Engineer: The target is a VapC45 PIN like domain-containing protein, with this sequence: MQIFIDENLSRNIALALHHLQTLLPEQHTIQHAIDKFGGYGTPDEIWLKTLIDEGNWVILSKDKFDKNAPEIHAFRAAGIPIFHLDKQWSKHSGWEEAMRLLKWWPDISRLVNSATQPMWYEVLWAHNPKLKGRPLKK

The starting minibinder is: MSEEEERELMEKYFPAAAAALQILKDMAEDEGMSEEDKKEFKELFKEIMKLLRDRGKDVSEEMIDEWFERFLKLIQ

Computed backbone of the complex, before any changes:
């Protein structure tokens, strides 16, 4: 799968995860928003639609989506899996985020392959890996 | 598993583990790491290297500690 990392997470986190992914059996590719769109500031409406149109994406994001926005309805209807970092992640440094994501990444990488349907995972800030998944649509 | 087989496995995967952890160290800024930070780094290194066990290989804690000390010398 192609894993998209939104601009609210450091590009260095994406690079570290790229290296870690080479140790894992899953053959995911990791792409940061700044590399895909050539800079910061791509509106949610634009990058969400782009990923919907291309297909074969999974999103890692701590973006605060407006649940009433048309792009969020389109995203959920398209069934693009998401790992959403809960709001506690924004209370920590980029170093702390990176440490925690690298620690949990083997579980995330495995979940990308093992789900039988598109899922929304809430990634909780916790000492041990803690993800709460629900189906996107039924 | 022989020590030679463990060493070959570590040599194969150490560069990727080291690259990921070097990026984390650089993000921890230019202040160097506290003793608590070094402990967390060591634990993360050990967890990353334990992924080799999912490939049907057991790597001893002694081998992991040896290669972690080599990593620390490289980034100092």
């Amino acid at each position: 799968m192609q894993i998209f990392i939104d601009e609210n997470l450091s590009r260095n986190i994406a690079l570290a995860l790229h290296h870690l992914q080479t140790l894992l059996p899953e053959q995911h590719t990791i792409q940061h928003a700044i590399d895909k769109f050539g800079g910061y500031g791509t509106p949610d409406e634009i990058w969400l639609k782009t990923l919907i149109d291309e297909g074969n994406w999974v999103i890692l994001s701590k973006d605060k989506f407006d649940k009433n926005a048309p792009e969020i309805h389109a995203f959920r209807a398209a069934g693009i899996p998401i790992f959403h970092l809960d709001k506690q992640w924004s209370k920590h440094s980029g170093w702390e985020e990176a440490m925690r994501l690298l620690k949990w990444w083997p579980d995330i990488s495995r979940l990308v392959n093992s789900a039988t349907q598109p899922m929304w995972y809430e990634v909780l800030w916790a000492h041990n890996p803690k993800l709460k998944g629900r189906p996107l649509k039924k | 598993m022989s020590e030679e087989e463990e060493r070959e496995l570590m040599e194969k995967y150490f560069p990727a583990a080291a690259a990921a952890l070097q990026i984390l160290k650089d993000m921890a800024e230019d202040e160097g790491m506290s003793e608590e930070d070094k402990k967390e780094f060591k634990e993360l290194f050990k967890e990353i290297m334990k992924l080799l066990r999912d490939r049907g290989k057991d790597v001893s804690e002694e081998m992991i500690d040896e290669w972690f000390e080599r990593f620390l010398k490289l980034i100092q």

Analyst: All structures and effects here come from computer prediction, and real binding may differ.

Engineer: In the binder's first helix, M27 rests against target N12, G94, W95 and A98; in its second, L51 meets target L24 and P106. With M27->I + L51->Y, which way would binding move?

Analyst: Sharply downward, by prediction, so the start remains the working design. No reliable binding pose emerges. Branched isoleucine has less reach than methionine, and tyrosine may crowd the leucine's site, but this step can't separate them.

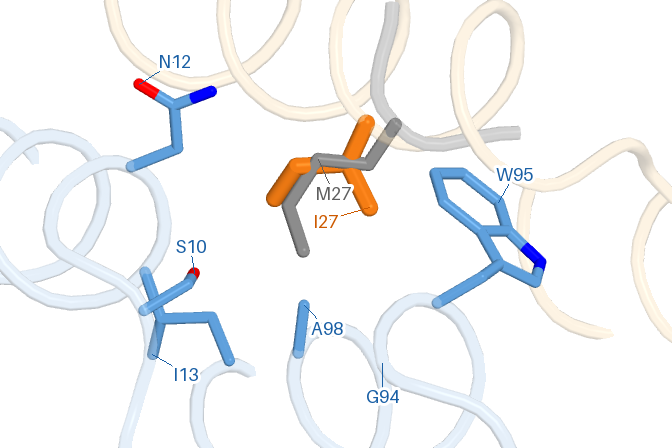
M27->I near target N12, G94, W95 and A98, with the old side chain gray, the new one orange and target residues blue. Here and below, any dashes link polar atoms that lie close in one sampled model; some don't hold up in repeat predictions, and the text doesn't count them.

Engineer: Binder A20, in helix 1, touches target A16, while E40, in helix 2, grazes target M99. Does A20->V + E40->D bind more tightly?

Analyst: No, just as tightly in the prediction, so neither is kept. Valine adds target H19, L20 and L102, and aspartate still grazes M99. The extra contacts bring no evident benefit.

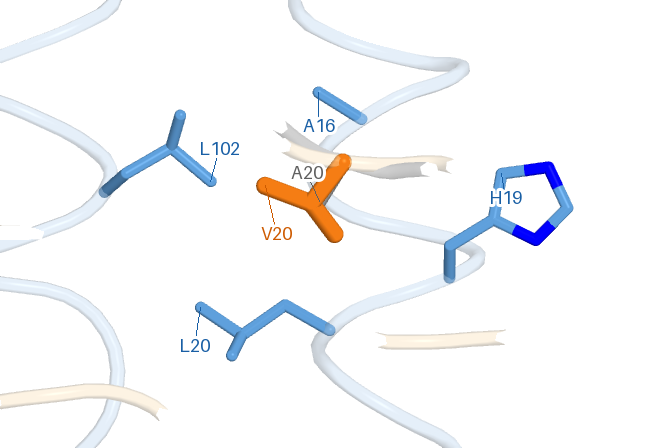
A20->V with target A16, H19, L20 and L102.

Engineer: Binder I23, in helix 1, lies against target N12, L15 and A16, and loop residue M33 brushes target W95. Any penalty from I23->V + M33->P?

Analyst: Yes, a predicted penalty. Valine keeps only N12 and proline has no stable contact. Binder A20 also loses target A16, and binder A28 loses W95. Shorter reach or a stiffened loop could be responsible.

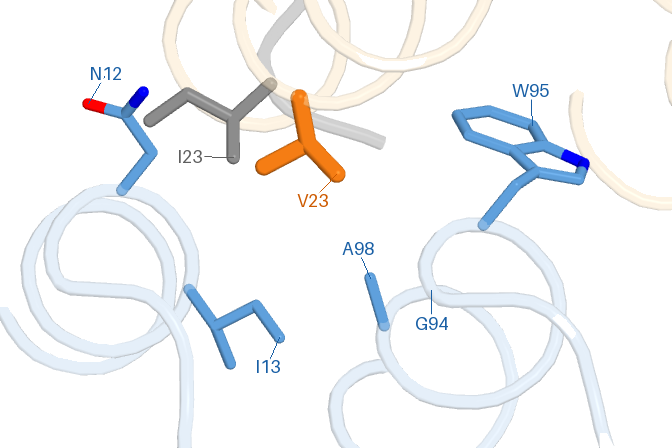
I23->V near target N12, I13 and W95, with the old binder overlaid on the new pose.

Engineer: Suppose M33, at the edge of target W95, changes along with binder L74, which makes no lasting target contact from helix 3. Is M33->P + L74->A an upgrade?

Analyst: No, a large predicted downgrade, without a dependable pose. Both proline variants fare poorly, which casts suspicion on it, though removing leucine could also loosen the binder's own fold.

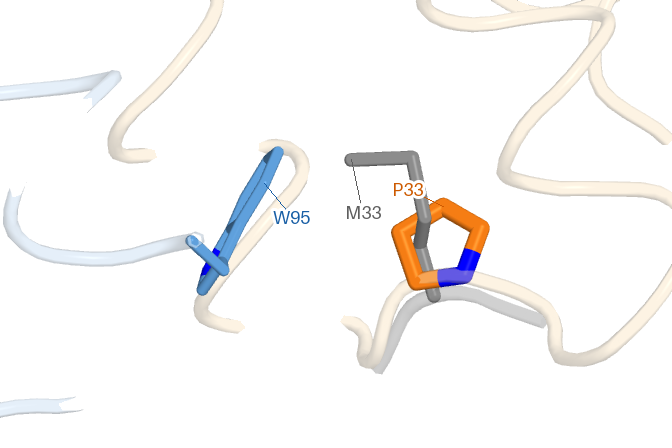
M33->P beside target W95, overlaid on the earlier pose.

Engineer: Return to binder M27, against target N12, G94, W95 and A98, and add helix 2's E47, which skims target K103. Where does M27->I + E47->D take binding?

Analyst: Probably nowhere, so the working design stands. Isoleucine retains N12 and W95, and aspartate still skims K103. Binder F41 and L51 lose some packing, while binder D37 and R53 gain hydrogen bonds to target W95 and the T22 backbone. Since isoleucine is tolerated here, L51->Y becomes the likelier culprit in the first step.

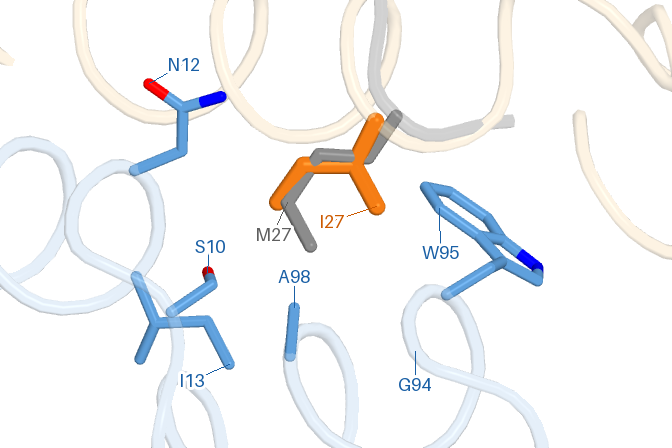
M27->I with target N12, I13, G94, W95 and A98.

Engineer: Binder L24, in helix 1, contacts target A98, M99 and L102; F41, in helix 2, contacts target W95 and M99. Does L24->E + F41->V bind more tightly?

Analyst: No, much less tightly by prediction, and its placement is uncertain. Putting a charge against this greasy patch while removing an aromatic ring probably undermines the packing.

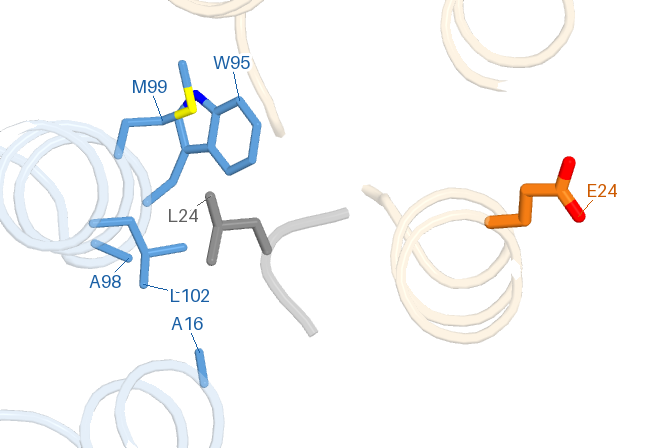
L24->E near target W95, A98, M99 and L102, overlaid on the earlier pose.

Engineer: Binder A16, in helix 1, touches target L23, and I48, in helix 2, touches target L20. Any penalty from A16->M + I48->E?

Analyst: Yes, a heavy one is expected, with no trustworthy pose. Burying glutamate against leucine is a plausible cause, although methionine may contribute.

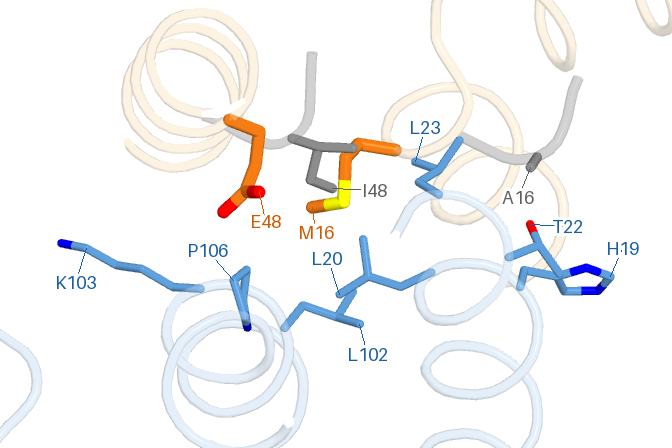
A16->M + I48->E near target H19, L20, L23 and L102, overlaid on the earlier pose.

Engineer: Binder F41 sits against target W95 and M99, and E47 skims target K103. Would F41->W + E47->D be an upgrade?

Analyst: Yes, a predicted upgrade, and it becomes the working design. Yet tryptophan only grazes M99, aspartate has no steady contact, and binder A16 shifts from target L23 to H19. These contacts don't explain the gain, and neither replacement is tested alone.

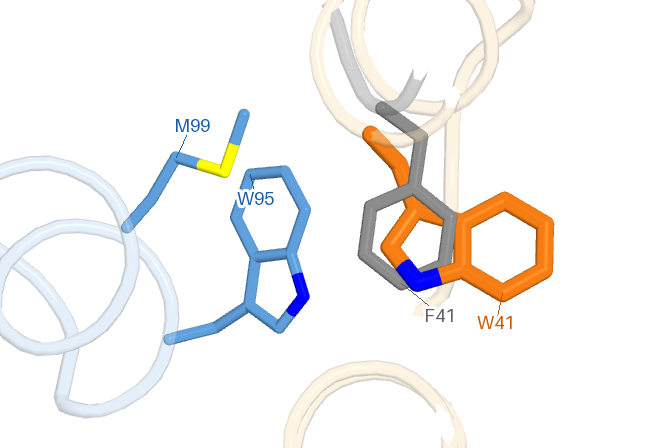
F41->W with target W95 and M99.

Engineer: Binder A17, in helix 1, just reaches target L23, and loop residue E31 has no regular target partner. Which way does A17->S + E31->Y move binding?

Analyst: Far downward, most likely, with no settled pose. Serine favors helices less than alanine, and tyrosine may disturb the loop, but the sparse original contacts explain little.

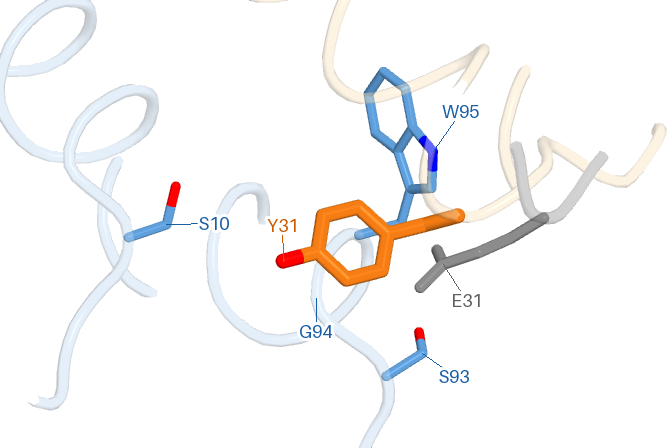
E31->Y near target S10, S93, G94 and W95.

Engineer: Binder A16 now rests on target H19, and E40 grazes target M99. Does A16->V + E40->A bind more tightly?

Analyst: No, the prediction is far weaker binding and no clear pose. Valine branches close to the backbone and may fit this helical site badly, though losing glutamate could matter too.

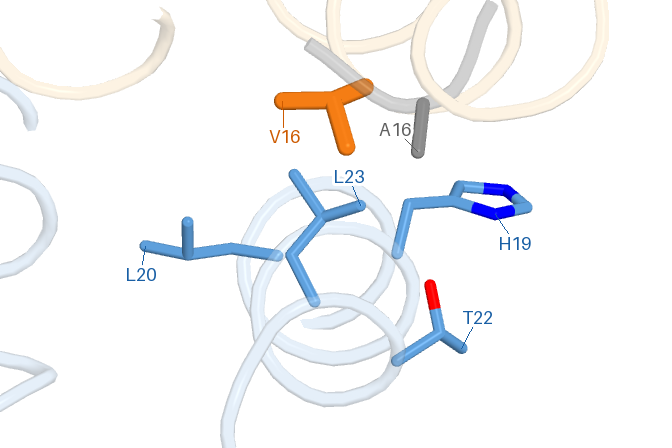
A16->V with target H19, L20, T22 and L23.

Engineer: Take the same A16 on target H19, and binder E31, still without a steady contact. Any penalty from A16->G + E31->Y?

Analyst: Yes, a large predicted penalty, again without a reliable pose. Glycine removes the side chain and may loosen the helix, but E31->Y has now appeared in two poor variants and is also suspect.

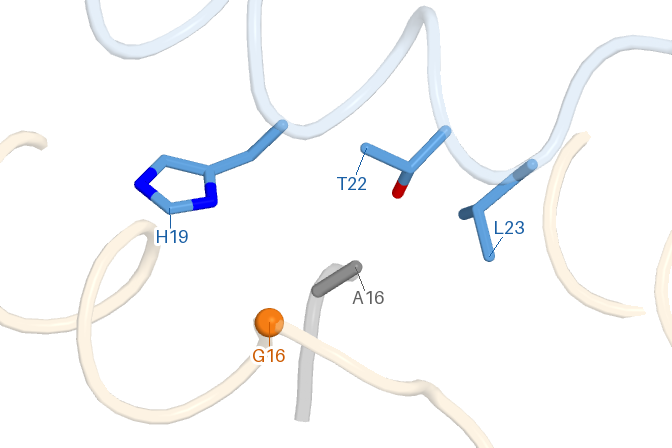
A16->G with target H19, T22 and L23.

Engineer: In helix 2, binder D37 leans on target W95, and D54 brushes target R110. Is D37->E + D54->K an upgrade?

Analyst: No, more of a wash in the prediction, and it isn't kept. Glutamate holds W95, while lysine makes no steady contact. Binder A16 regains target L23 and binder A28 loses W95. The faint contact with R110 seems dispensable in this design.

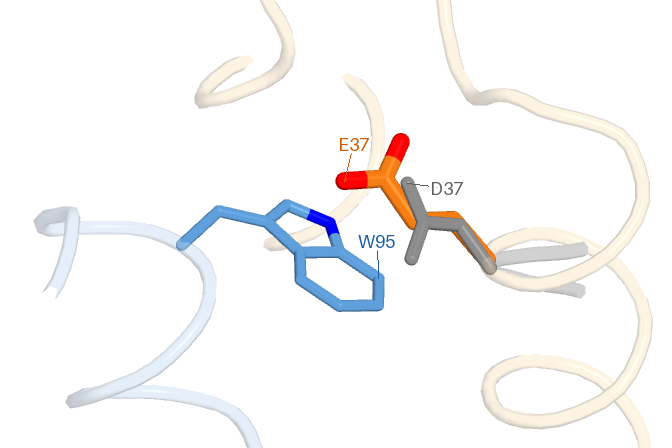
D37->E beside target W95.

Engineer: In helix 1, binder A16 touches target H19, and A28 touches target W95. Where would A16->Q + A28->S move binding?

Analyst: Upward, most likely, and both join W41 and D47 in the working design. Glutamine hydrogen-bonds to H19 and lies against target T22, while serine keeps W95. Binder A20, W41 and L51 gain target L20, W95 and L23 respectively, though binder L24, D37 and L44 each lose a contact. A long polar side chain plausibly suits the histidine and threonine, but serine may share the credit.

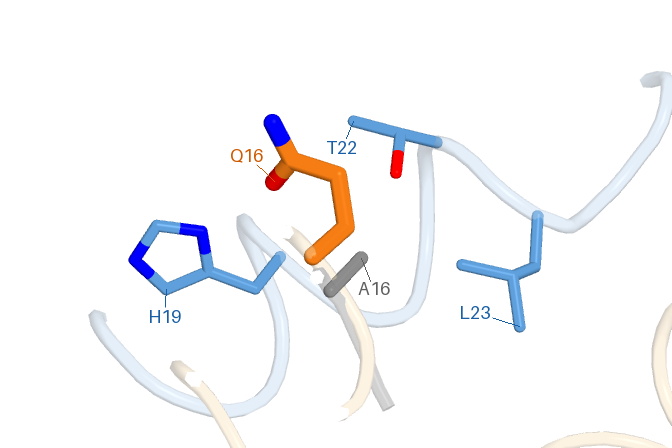
A16->Q with target H19, T22 and L23.

Engineer: Binder Q16 has that bond to target H19 and contact with T22, and I48 meets target L20. Does Q16->V + I48->F bind more tightly?

Analyst: No, far less tightly by prediction, with no convincing pose. Valine cannot make the side-chain hydrogen bond, and phenylalanine may be too bulky beside L20.

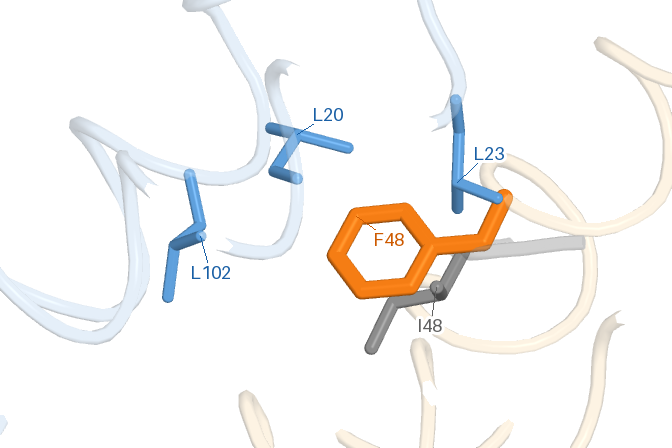
I48->F with target L20, L23 and L102.

Engineer: Binder A19, in helix 1, rests on target H19, and L52, in helix 2, on target L23. Any penalty from A19->G + L52->A?

Analyst: Yes, a steep predicted penalty. Both smaller residues barely reach their partners. Binder Q16 and L24 each gain a contact, but binder A20 and L51 lose target L20, and S28 loses W95. Thinner packing and a more flexible helix are likely causes.

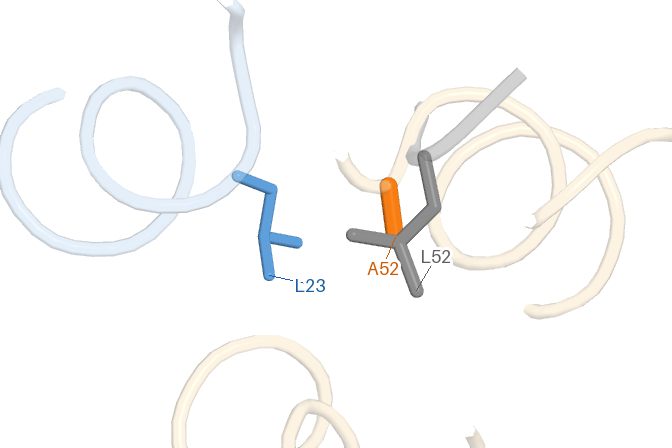
L52->A beside target L23.

Engineer: Binder W41 lies on target W95. D54 now meets target L24 and P25 and forms a salt bridge with target R110. Would W41->F + D54->E be an upgrade?

Analyst: No, a large predicted downgrade. Phenylalanine keeps W95, but glutamate only brushes R110. Despite small gains elsewhere, binder A20 and L51 lose target L20, and binder M27 loses target I13. The longer acid may misalign the salt bridge, though reversing the tryptophan replacement could also cost.

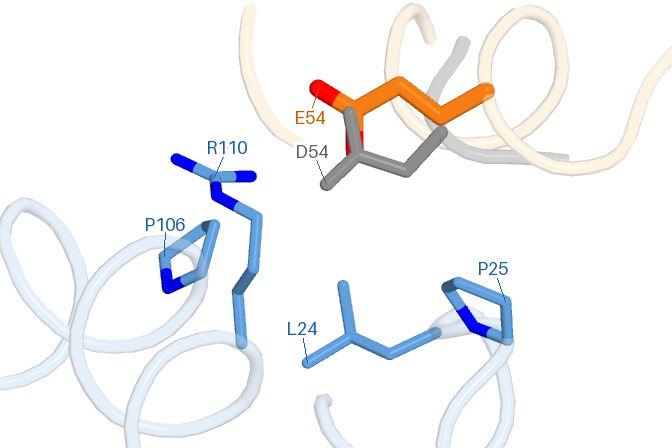
D54->E with target L24, P25, P106 and R110.

Engineer: Which design comes out best, and what does this target want?

Analyst: The best carries A16->Q + A28->S + F41->W + E47->D. It is predicted to bind far better than the start, with a confidently modelled interface. Its sequence is: MSEEEERELMEKYFPQAAAALQILKDMSEDEGMSEEDKKEWKELFKDIMKLLRDRGKDVSEEMIDEWFERFLKLIQ

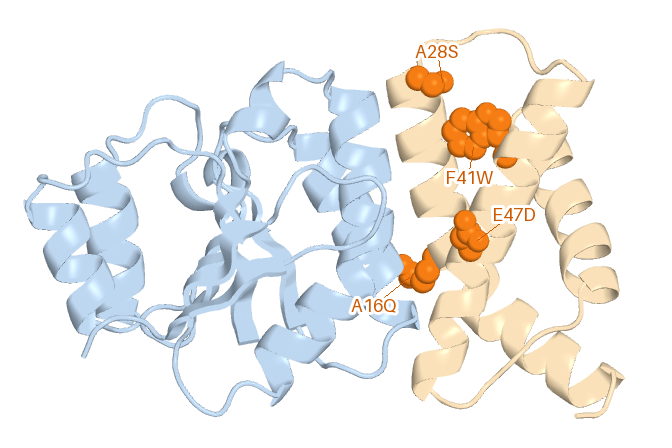
The final complex, with the target pale blue, the binder pale orange and side chains that differ from the start as orange spheres.

Analyst: The predictions favor two helices presenting a largely hydrophobic face. Binder I23, L24 and M27 cover the region around target N12, A16 and W95, with S28 and W41 also on W95 and L44 on M99. Binder A20, I48 and L51 meet target L20, while Y13, L51 and L52 meet target L23, and A19 rests on H19.

Polar groups are favored around that face: binder Q16 bonding to target H19, D54 pairing with target R110, and R55 bonding to the backbone of target T22, L23 and L24.

They disfavor charges at binder positions 24 and 48, aromatic bulk at 31, 48 and 51, smaller residues at 19, 23 and 52, valine or glycine at 16, and proline at 33. Because every replacement came paired, each of these preferences remains an inference.